Nanobody substitutions against phage P2 GpU from Bilophila

An aspartate in a short loop is the most distinctive residue of this site on the target, phage P2 GpU from Bilophila. Beside it lies a patch of aliphatic side chains.

Target sequence: MRVGTLGNVVFEVSDTRVFTPSQVTRERKARIEEHQVQGALPCVEFIAPELGTFSISMTLSAALGVNPMREADSLGAMCKRGEVNRLILGGLNWGKVIIESVTQDWRNSGPGGVHTIGLTLALKEYH

Starting nanobody: DVQLVESGGGLVQPGGSLRLSCAASESISDIEVMAWYRQGPGEQRELVAVIMSSGRTPYADSVKGRFTISRDNAKNMVYLLMSNLRPEDTAVYYCNRLFGNPWGQGTQVTVSS

Predicted complex (target, then binder):
Amino acid sequence: MRVGTLGNVVFEVSDTRVFTPSQVTRERKARIEEHQVQGALPCVEFIAPELGTFSISMTLSAALGVNPMREADSLGAMCKRGEVNRLILGGLNWGKVIIESVTQDWRNSGPGGVHTIGLTLALKEYH
Amino acid sequence: DVQLVESGGGLVQPGGSLRLSCAASESISDIEVMAWYRQGPGEQRELVAVIMSSGRTPYADSVKGRFTISRDNAKNMVYLLMSNLRPEDTAVYYCNRLFGNPWGQGTQVTVSS
Repeated sequence: MRVGTLGNVVFEVSDTRVFTPSQVTRERKARIEEHQVQGALPCVEFIAPELGTFSISMTLSAALGVNPMREADSLGAMCKRGEVNRLILGGLNWGKVIIESVTQDWRNSGPGGVHTIGLTLALKEYH
Repeated sequence: DVQLVESGGGLVQPGGSLRLSCAASESISDIEVMAWYRQGPGEQRELVAVIMSSGRTPYADSVKGRFTISRDNAKNMVYLLMSNLRPEDTAVYYCNRLFGNPWGQGTQVTVSS
């Protein structure tokens, strides 16, 4: 079953392939200024909303039917090209995002190569 | 919201076994995918095992052949039978549906001699 997308990248859970986030965090931000008041507590001013971010962690594993290097390289190329894509997770459309970074933690679980990669995507809302 | 309570963790020697339980506050019979996750010290949460409504049970490479996930929809329970435990299995274990909120408190598993 499809559980989401980032552009053309499909997240899914099936009998042969488990390619899905294990942790998703979203940060919603506002720019706020503190103004010092002589002899009193500071005043607080709401200035503007800021672009939100997502952090998406996943394990890419051959045992889960995923080619770790191929998928990590694909996401890395999207990041380096500055691709803007629509993020869909859990049946919800989160709008357009850009990949700020792709972090890979290589785990050598077999002879001659990387069998498992812990991967983190840092995404930012794109307006 | 489905509340989740994990239990059954503890301190165990290498090669030992534990059975983790996950009690859901609502029916899970309509939830297509339930999973166990774990988070080691200073690490991000990782997927360990999946159970699909079809009865299929994919496992992460690190636990395949040692762990068994199961579910009892009548009791609203998900289980993880862990055998031949290793020190690297030390983590807080959580259950949830895909993209579920909230998360339970988890149950600590410590494998140490």

Numbering is sequential along each chain, without an antibody scheme. All structures and binding changes were computed from modelled interfaces, and none was measured.

In the starting design, Arg56 of CDR2 formed a salt bridge with that aspartate, the target's Asp15. CDR1 and CDR3 covered the target's Met1, Val3, Val13, Pro21 and Leu89, while the framework met its Ser22, Gln23 and Arg107. Each round was built on the working design, the best so far, and compared with it.

Round 1. I31D and E32D in CDR1 were combined with S54T in CDR2. Ile31 had no steady contact, Glu32 rested on the target's Met1, and Ser54 grazed its Asp15. Computed binding went down. The variant had no reliable pose, so its contacts were unknown and no single substitution could be blamed.

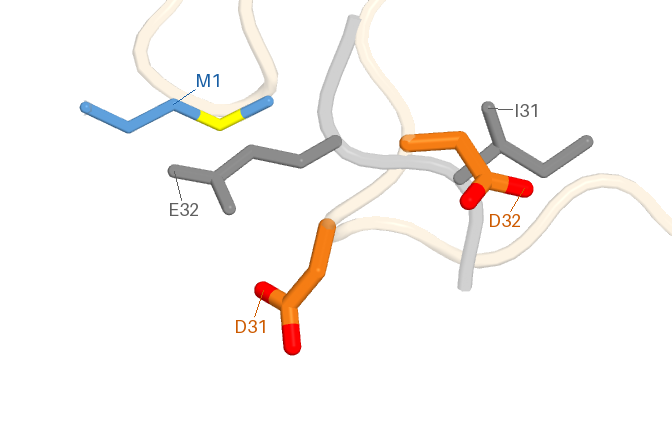
E32D and I31D near the target's Met1, overlaid on the earlier pose, with old side chains gray, new ones orange and target residues blue. Each close-up shows one of several predicted models, with close polar atoms joined by dashes; the text follows the consensus of the predictions, so the two can differ.

Round 2. R56K replaced the CDR2 arginine that lay against the target's Asp15 and paired with its charge. Computed binding was essentially unchanged, and the starting design stayed. Lys56 still touched Asp15, without the salt bridge, and framework Asp61 gained a hydrogen bond to the target's Asn108. The bridge appeared dispensable.

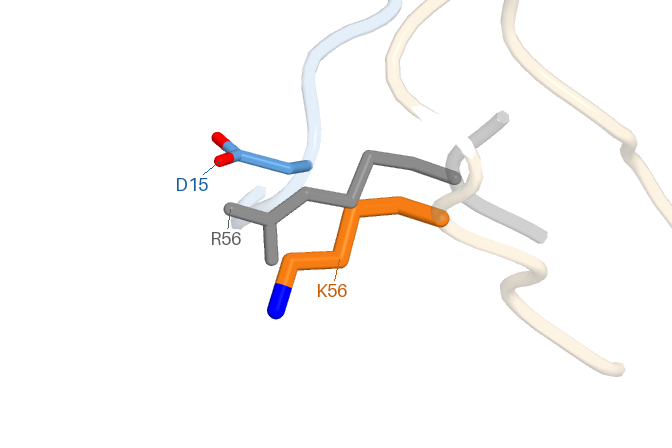
R56K beside the target's Asp15.

Round 3. M52W put a bulky aromatic in CDR2 where methionine had lain across the target's Val13 and Ser14. The calculation disfavored it. No dependable pose emerged, perhaps because a rigid indole could not follow the surface as a flexible chain did.

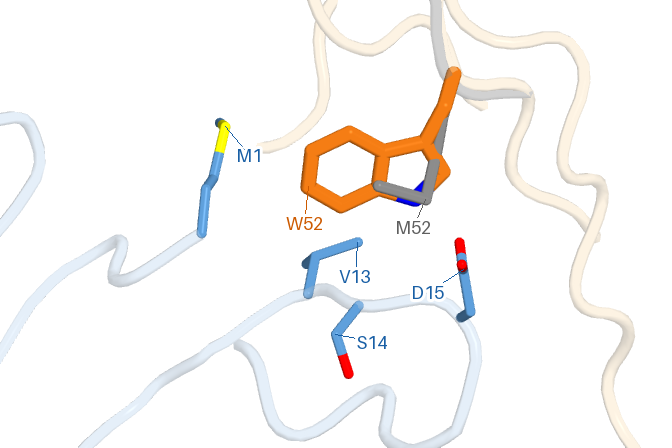
M52W overlaid on the earlier pose, near the target's Met1, Val13, Ser14 and Asp15.

Round 4. M52V placed a short, branched side chain at the same contact with the target's Val13 and Ser14. This was predicted to weaken binding, and the pose was again uncertain. With both a larger and a smaller hydrophobe faring worse, methionine's reach and slender shape probably mattered.

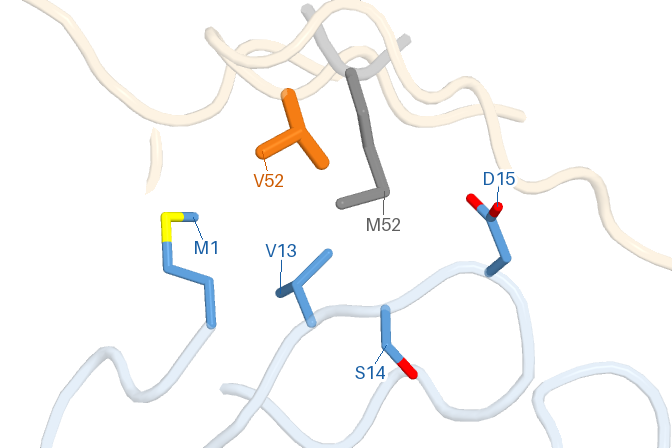
M52V with the target's Met1, Val13, Ser14 and Asp15.

Round 5. E32Q in CDR1 came with P58H and Y59M in CDR2. Glu32 had touched the target's Met1, Pro58 its Val18, and Tyr59 only the fringes of Ala63 and Leu64. Computed binding rose sharply, and all three substitutions entered the working design. His58 hydrogen-bonded to the backbone of the target's Ser14 and Asp15 and lay against Asp15, Thr16 and Val18. Gln32 and Met59 kept their predecessors' contacts, while the binder's Val33 lost Met1. Histidine, which can donate hydrogen bonds where proline cannot, was the likeliest contributor, though it was not tested alone.

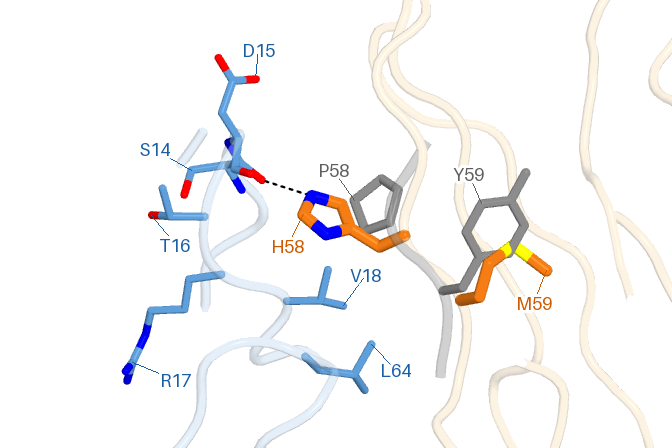
P58H and Y59M with the target's Ser14 to Val18 and Leu64.

Round 6. V33I in CDR1 accompanied L98Y and F99V in CDR3. Val33 and Leu98 both sat on the target's Val13, and Phe99 covered its Val3, Pro21, Leu89 and Gly90. The set was predicted to impair binding severely. No trustworthy pose remained to show which change had disturbed the hydrophobic cluster.

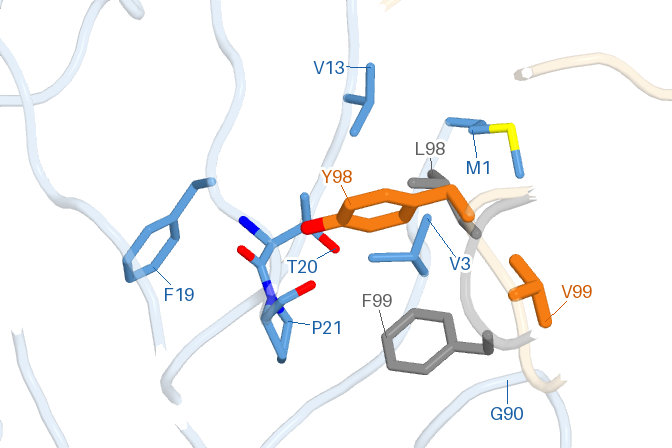
L98Y and F99V overlaid on the earlier pose, near the target's Val3, Val13, Pro21 and Gly90.

Round 7. L98F alone enlarged the CDR3 residue resting on the target's Val13. By the score it was far inferior. The model could not place the variant with confidence, and a plausible explanation was too little room for an aromatic ring.

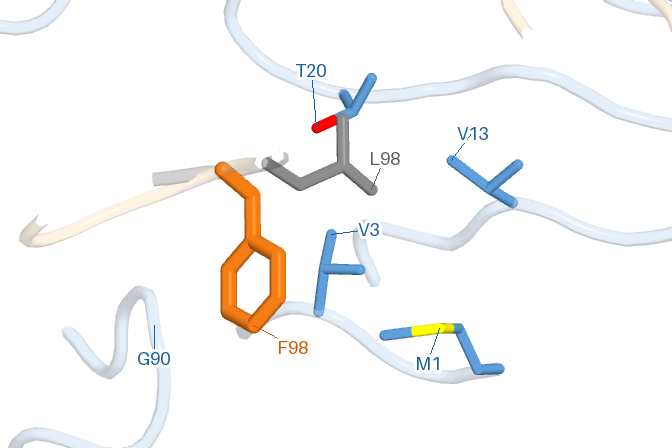
L98F overlaid on the earlier pose, near the target's Met1, Val3 and Val13.

Round 8. V33T exchanged a methyl for a hydroxyl in the CDR1 residue touching the target's Val13. Computed binding fell steeply, with no settled pose. Since the two side chains are nearly the same shape, the likely cost was a polar group pressed against a nonpolar surface.

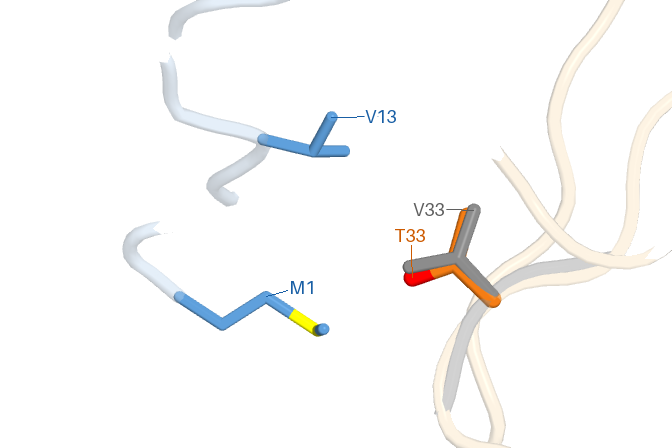
V33T overlaid on the earlier pose, beside the target's Met1 and Val13.

Round 9. F99M replaced the CDR3 ring that spanned the target's Val3, Pro21, Leu89 and Gly90. The calculation strongly disfavored it and gave no reliable pose. Hydrophobicity alone seemed insufficient here, as a flexible chain offers less than phenylalanine's broad, flat face.

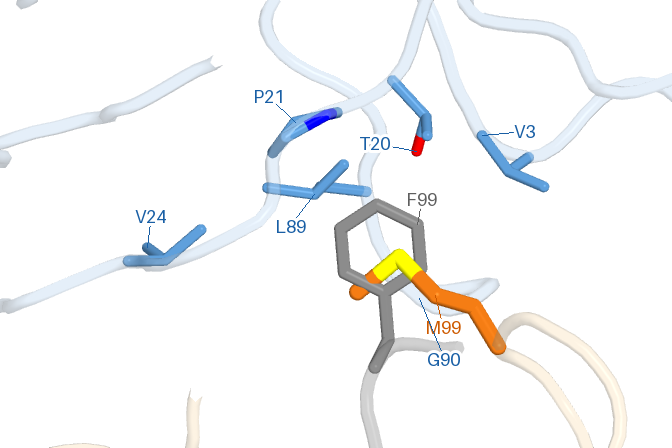
F99M among the target's Val3, Pro21, Val24, Leu89 and Gly90.

Round 10. L98Y was made by itself, at the leucine contacting the target's Val13. It was predicted to weaken binding greatly, and the pose was unresolved. Tyrosine thus behaved like phenylalanine, pointing to ring bulk as the problem. This substitution could have accounted for round 6 on its own.

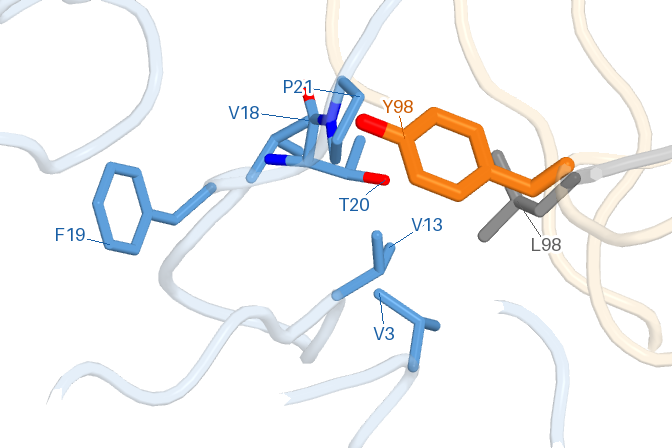
L98Y overlaid on the earlier pose, near the target's Val3, Val13, Thr20 and Pro21.

Round 11. R56K returned, now with His58 nearby. In this background Arg56 lay against the target's Asp15 and hydrogen-bonded to its backbone. Computed binding went up, and Lys56 joined the working design. Lysine kept only the packing contact, but the binder's Ser54 gained a hydrogen bond to Asp15, and its Val50 and Met52 picked up the target's Val18 and Val13, respectively. The slimmer side chain may have let CDR2 settle closer. Given round 2, the benefit apparently depended on the substitutions from round 5.

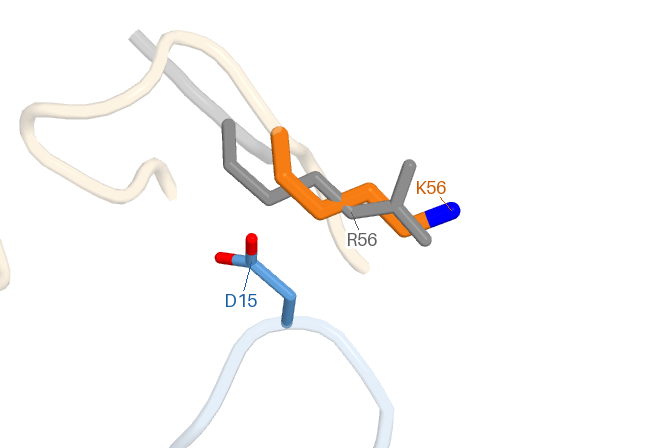
R56K next to the target's Asp15.

Round 12. T57P, H58P and M59Y changed consecutive CDR2 residues, the last two back to their originals. Thr57 had no steady contact, His58 bonded to the target's backbone at Ser14 and Asp15, and Met59 brushed its Ala63 and Leu64. The variant was far inferior by the score. Pro58 touched only the target's Val18, Pro57 made no steady contact, and Tyr59 stayed marginal. Framework Arg45 also lost its hold on the target's Ser22 and Gln23. New contacts from the binder's Gln44 to Arg107 and Leu98 to Thr20 did not compensate. Losing histidine's hydrogen bonds probably contributed, although Pro57 might also have distorted the loop.

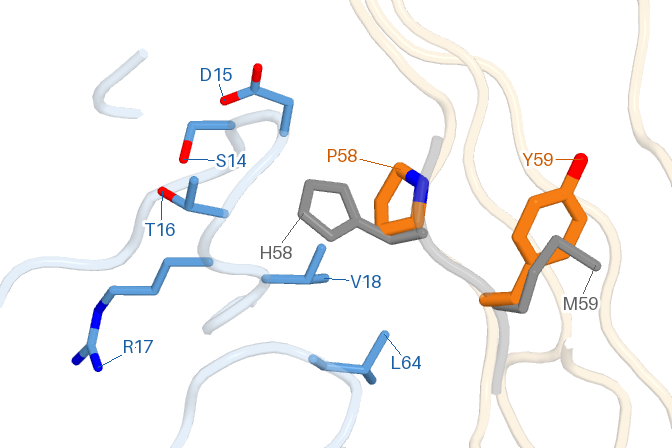
H58P and M59Y with the target's Ser14 to Val18 and Leu64.

Round 13. Q32Y, S54D and M59Y altered residues that, respectively, touched the target's Met1, hydrogen-bonded to its Asp15, and skimmed its Ala63 and Leu64. Together they were predicted to impair binding heavily. No credible pose was found. Repulsion between the new Asp54 and the target's Asp15 was a reasonable suspect, but was not isolated.

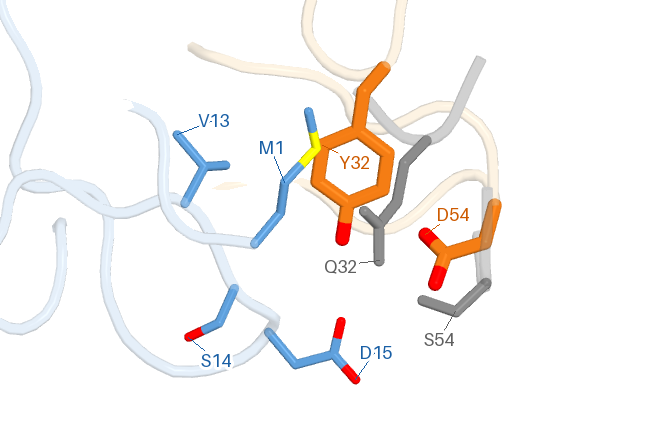
Q32Y and S54D near the target's Met1, Val13, Ser14 and Asp15.

Round 14. L98P put proline in CDR3, where leucine now contacted the target's Met1, Val3 and Val13. The calculation favored it, and it was carried into the working design. Pro98 only grazed the target's Val3, Val13 and Thr20, and the binder's Asp61 lost a hydrogen bond to Thr116, so the contacts did not explain the gain. Proline may have stiffened the loop beside Phe99 or relieved crowding, which would fit the poor showing of aromatics here.

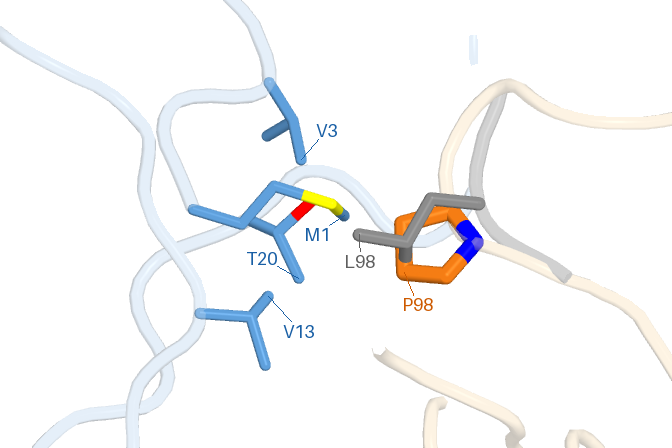
L98P with the target's Met1, Val3, Val13 and Thr20.

Round 15. M52L, H58N and F99Y were tried together. Met52 lay on the target's Val13 and Ser14, His58 bonded to the backbone of Ser14 and Asp15, and Phe99 covered the target's hydrophobic patch, now including Val24. Computed binding dropped a long way, leaving no dependable pose. These fairly conservative changes introduced branching, shortened reach and added a hydroxyl, and their effects could not be separated.

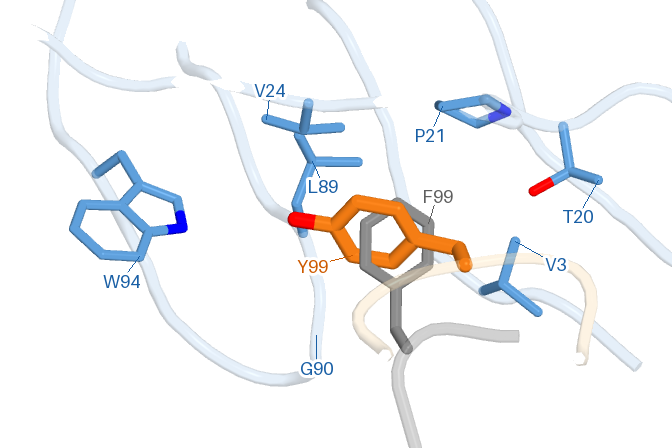
F99Y among the target's Val3, Pro21, Val24, Leu89, Gly90 and Trp94.

Round 16. K56R, M59Y and P98L restored three starting residues. Lys56 had rested on the target's Asp15, while Met59 lightly touched its Ala63 and Leu64, and Pro98 its Val3, Val13 and Thr20. The combination was predicted to weaken binding. Arg56 kept Asp15, Tyr59 stayed peripheral, Leu98 met Val13, and framework Gln44 gained packing on the target's Ser57. However, the binder's Ser54 lost its bond to Asp15, Val50 lost Val18, and Phe99 lost Val24. This fitted the idea that Lys56 and Pro98 helped their neighbors sit well.

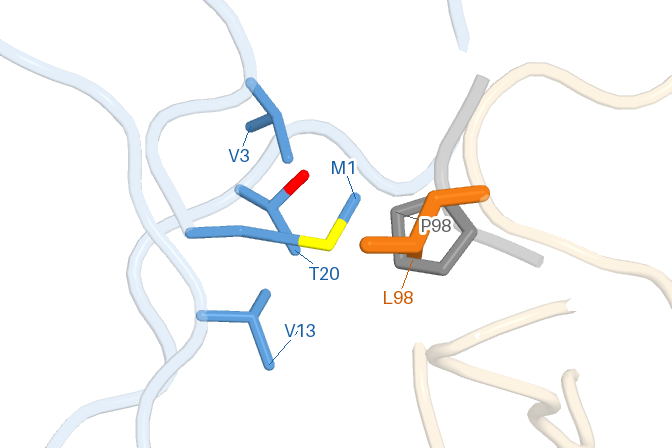
P98L with the target's Met1, Val3, Val13 and Thr20.

Round 17. S54Y, H58Y and F99H replaced both CDR2 residues that hydrogen-bonded to the target's Asp15 loop, along with the ring covering its Val3, Pro21 and Leu89. The calculation heavily disfavored the variant, and its pose was uncertain. The tyrosines may have crowded the loop, or polar histidine may have suited the hydrophobic patch poorly.

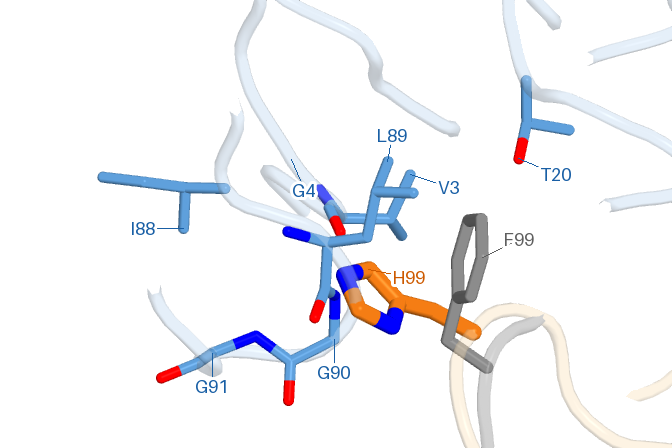
F99H overlaid on the earlier pose, near the target's Val3, Thr20, Leu89 and Gly90.

Round 18. V50P, S54H and F99I changed the residues contacting the target's Val18, its Asp15 and the patch around its Leu89, respectively. Computed binding went down steeply, without a reliable pose. Proline could have disrupted the binder's strand, histidine could have crowded Asp15, and isoleucine lacked a flat ring. None was tested separately.

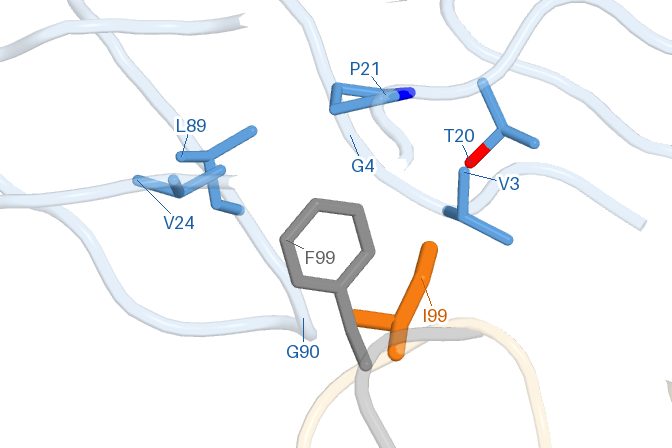
F99I among the target's Val3, Pro21, Val24, Leu89 and Gly90.

The best design overall came from round 14 and carried E32Q, R56K, P58H, Y59M and L98P. Its interface was modelled with confidence, and it was predicted to bind far better than the start.

Final nanobody: DVQLVESGGGLVQPGGSLRLSCAASESISDIQVMAWYRQGPGEQRELVAVIMSSGKTHMADSVKGRFTISRDNAKNMVYLLMSNLRPEDTAVYYCNRPFGNPWGQGTQVTVSS

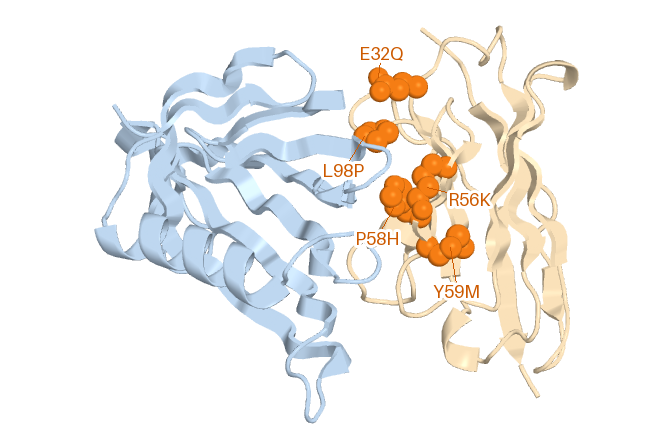
The final complex, with the target pale blue, the binder pale orange and side chains that differ from the start as orange spheres.

For this target, the predictions favored a closely fitted hydrophobic core. That meant phenylalanine at binder position 99 over the target's Val3, Pro21, Val24, Leu89 and Gly90, with nonpolar Val33 and slender Met52 on its Val13, and compact proline at 98. At the target's Asp15 loop they favored His58 bonding to the backbone, a small hydrogen-bond donor at 54, and lysine at 56 once the round 5 substitutions were present. Gln32 and Met59 were retained without being shown to help individually. The framework's Tyr37, Gln44, Arg45 and Glu46 met the target's Ser22, Ser57, Gln23 and Arg107, respectively, and were never varied.

The clearest things to avoid, by the calculation, were aromatics at 98, polar threonine at 33, tryptophan or valine at 52, and methionine at 99. Every other replacement of Phe99, Ser54 or His58 also fared worse, though only in combinations, so those warnings were less certain.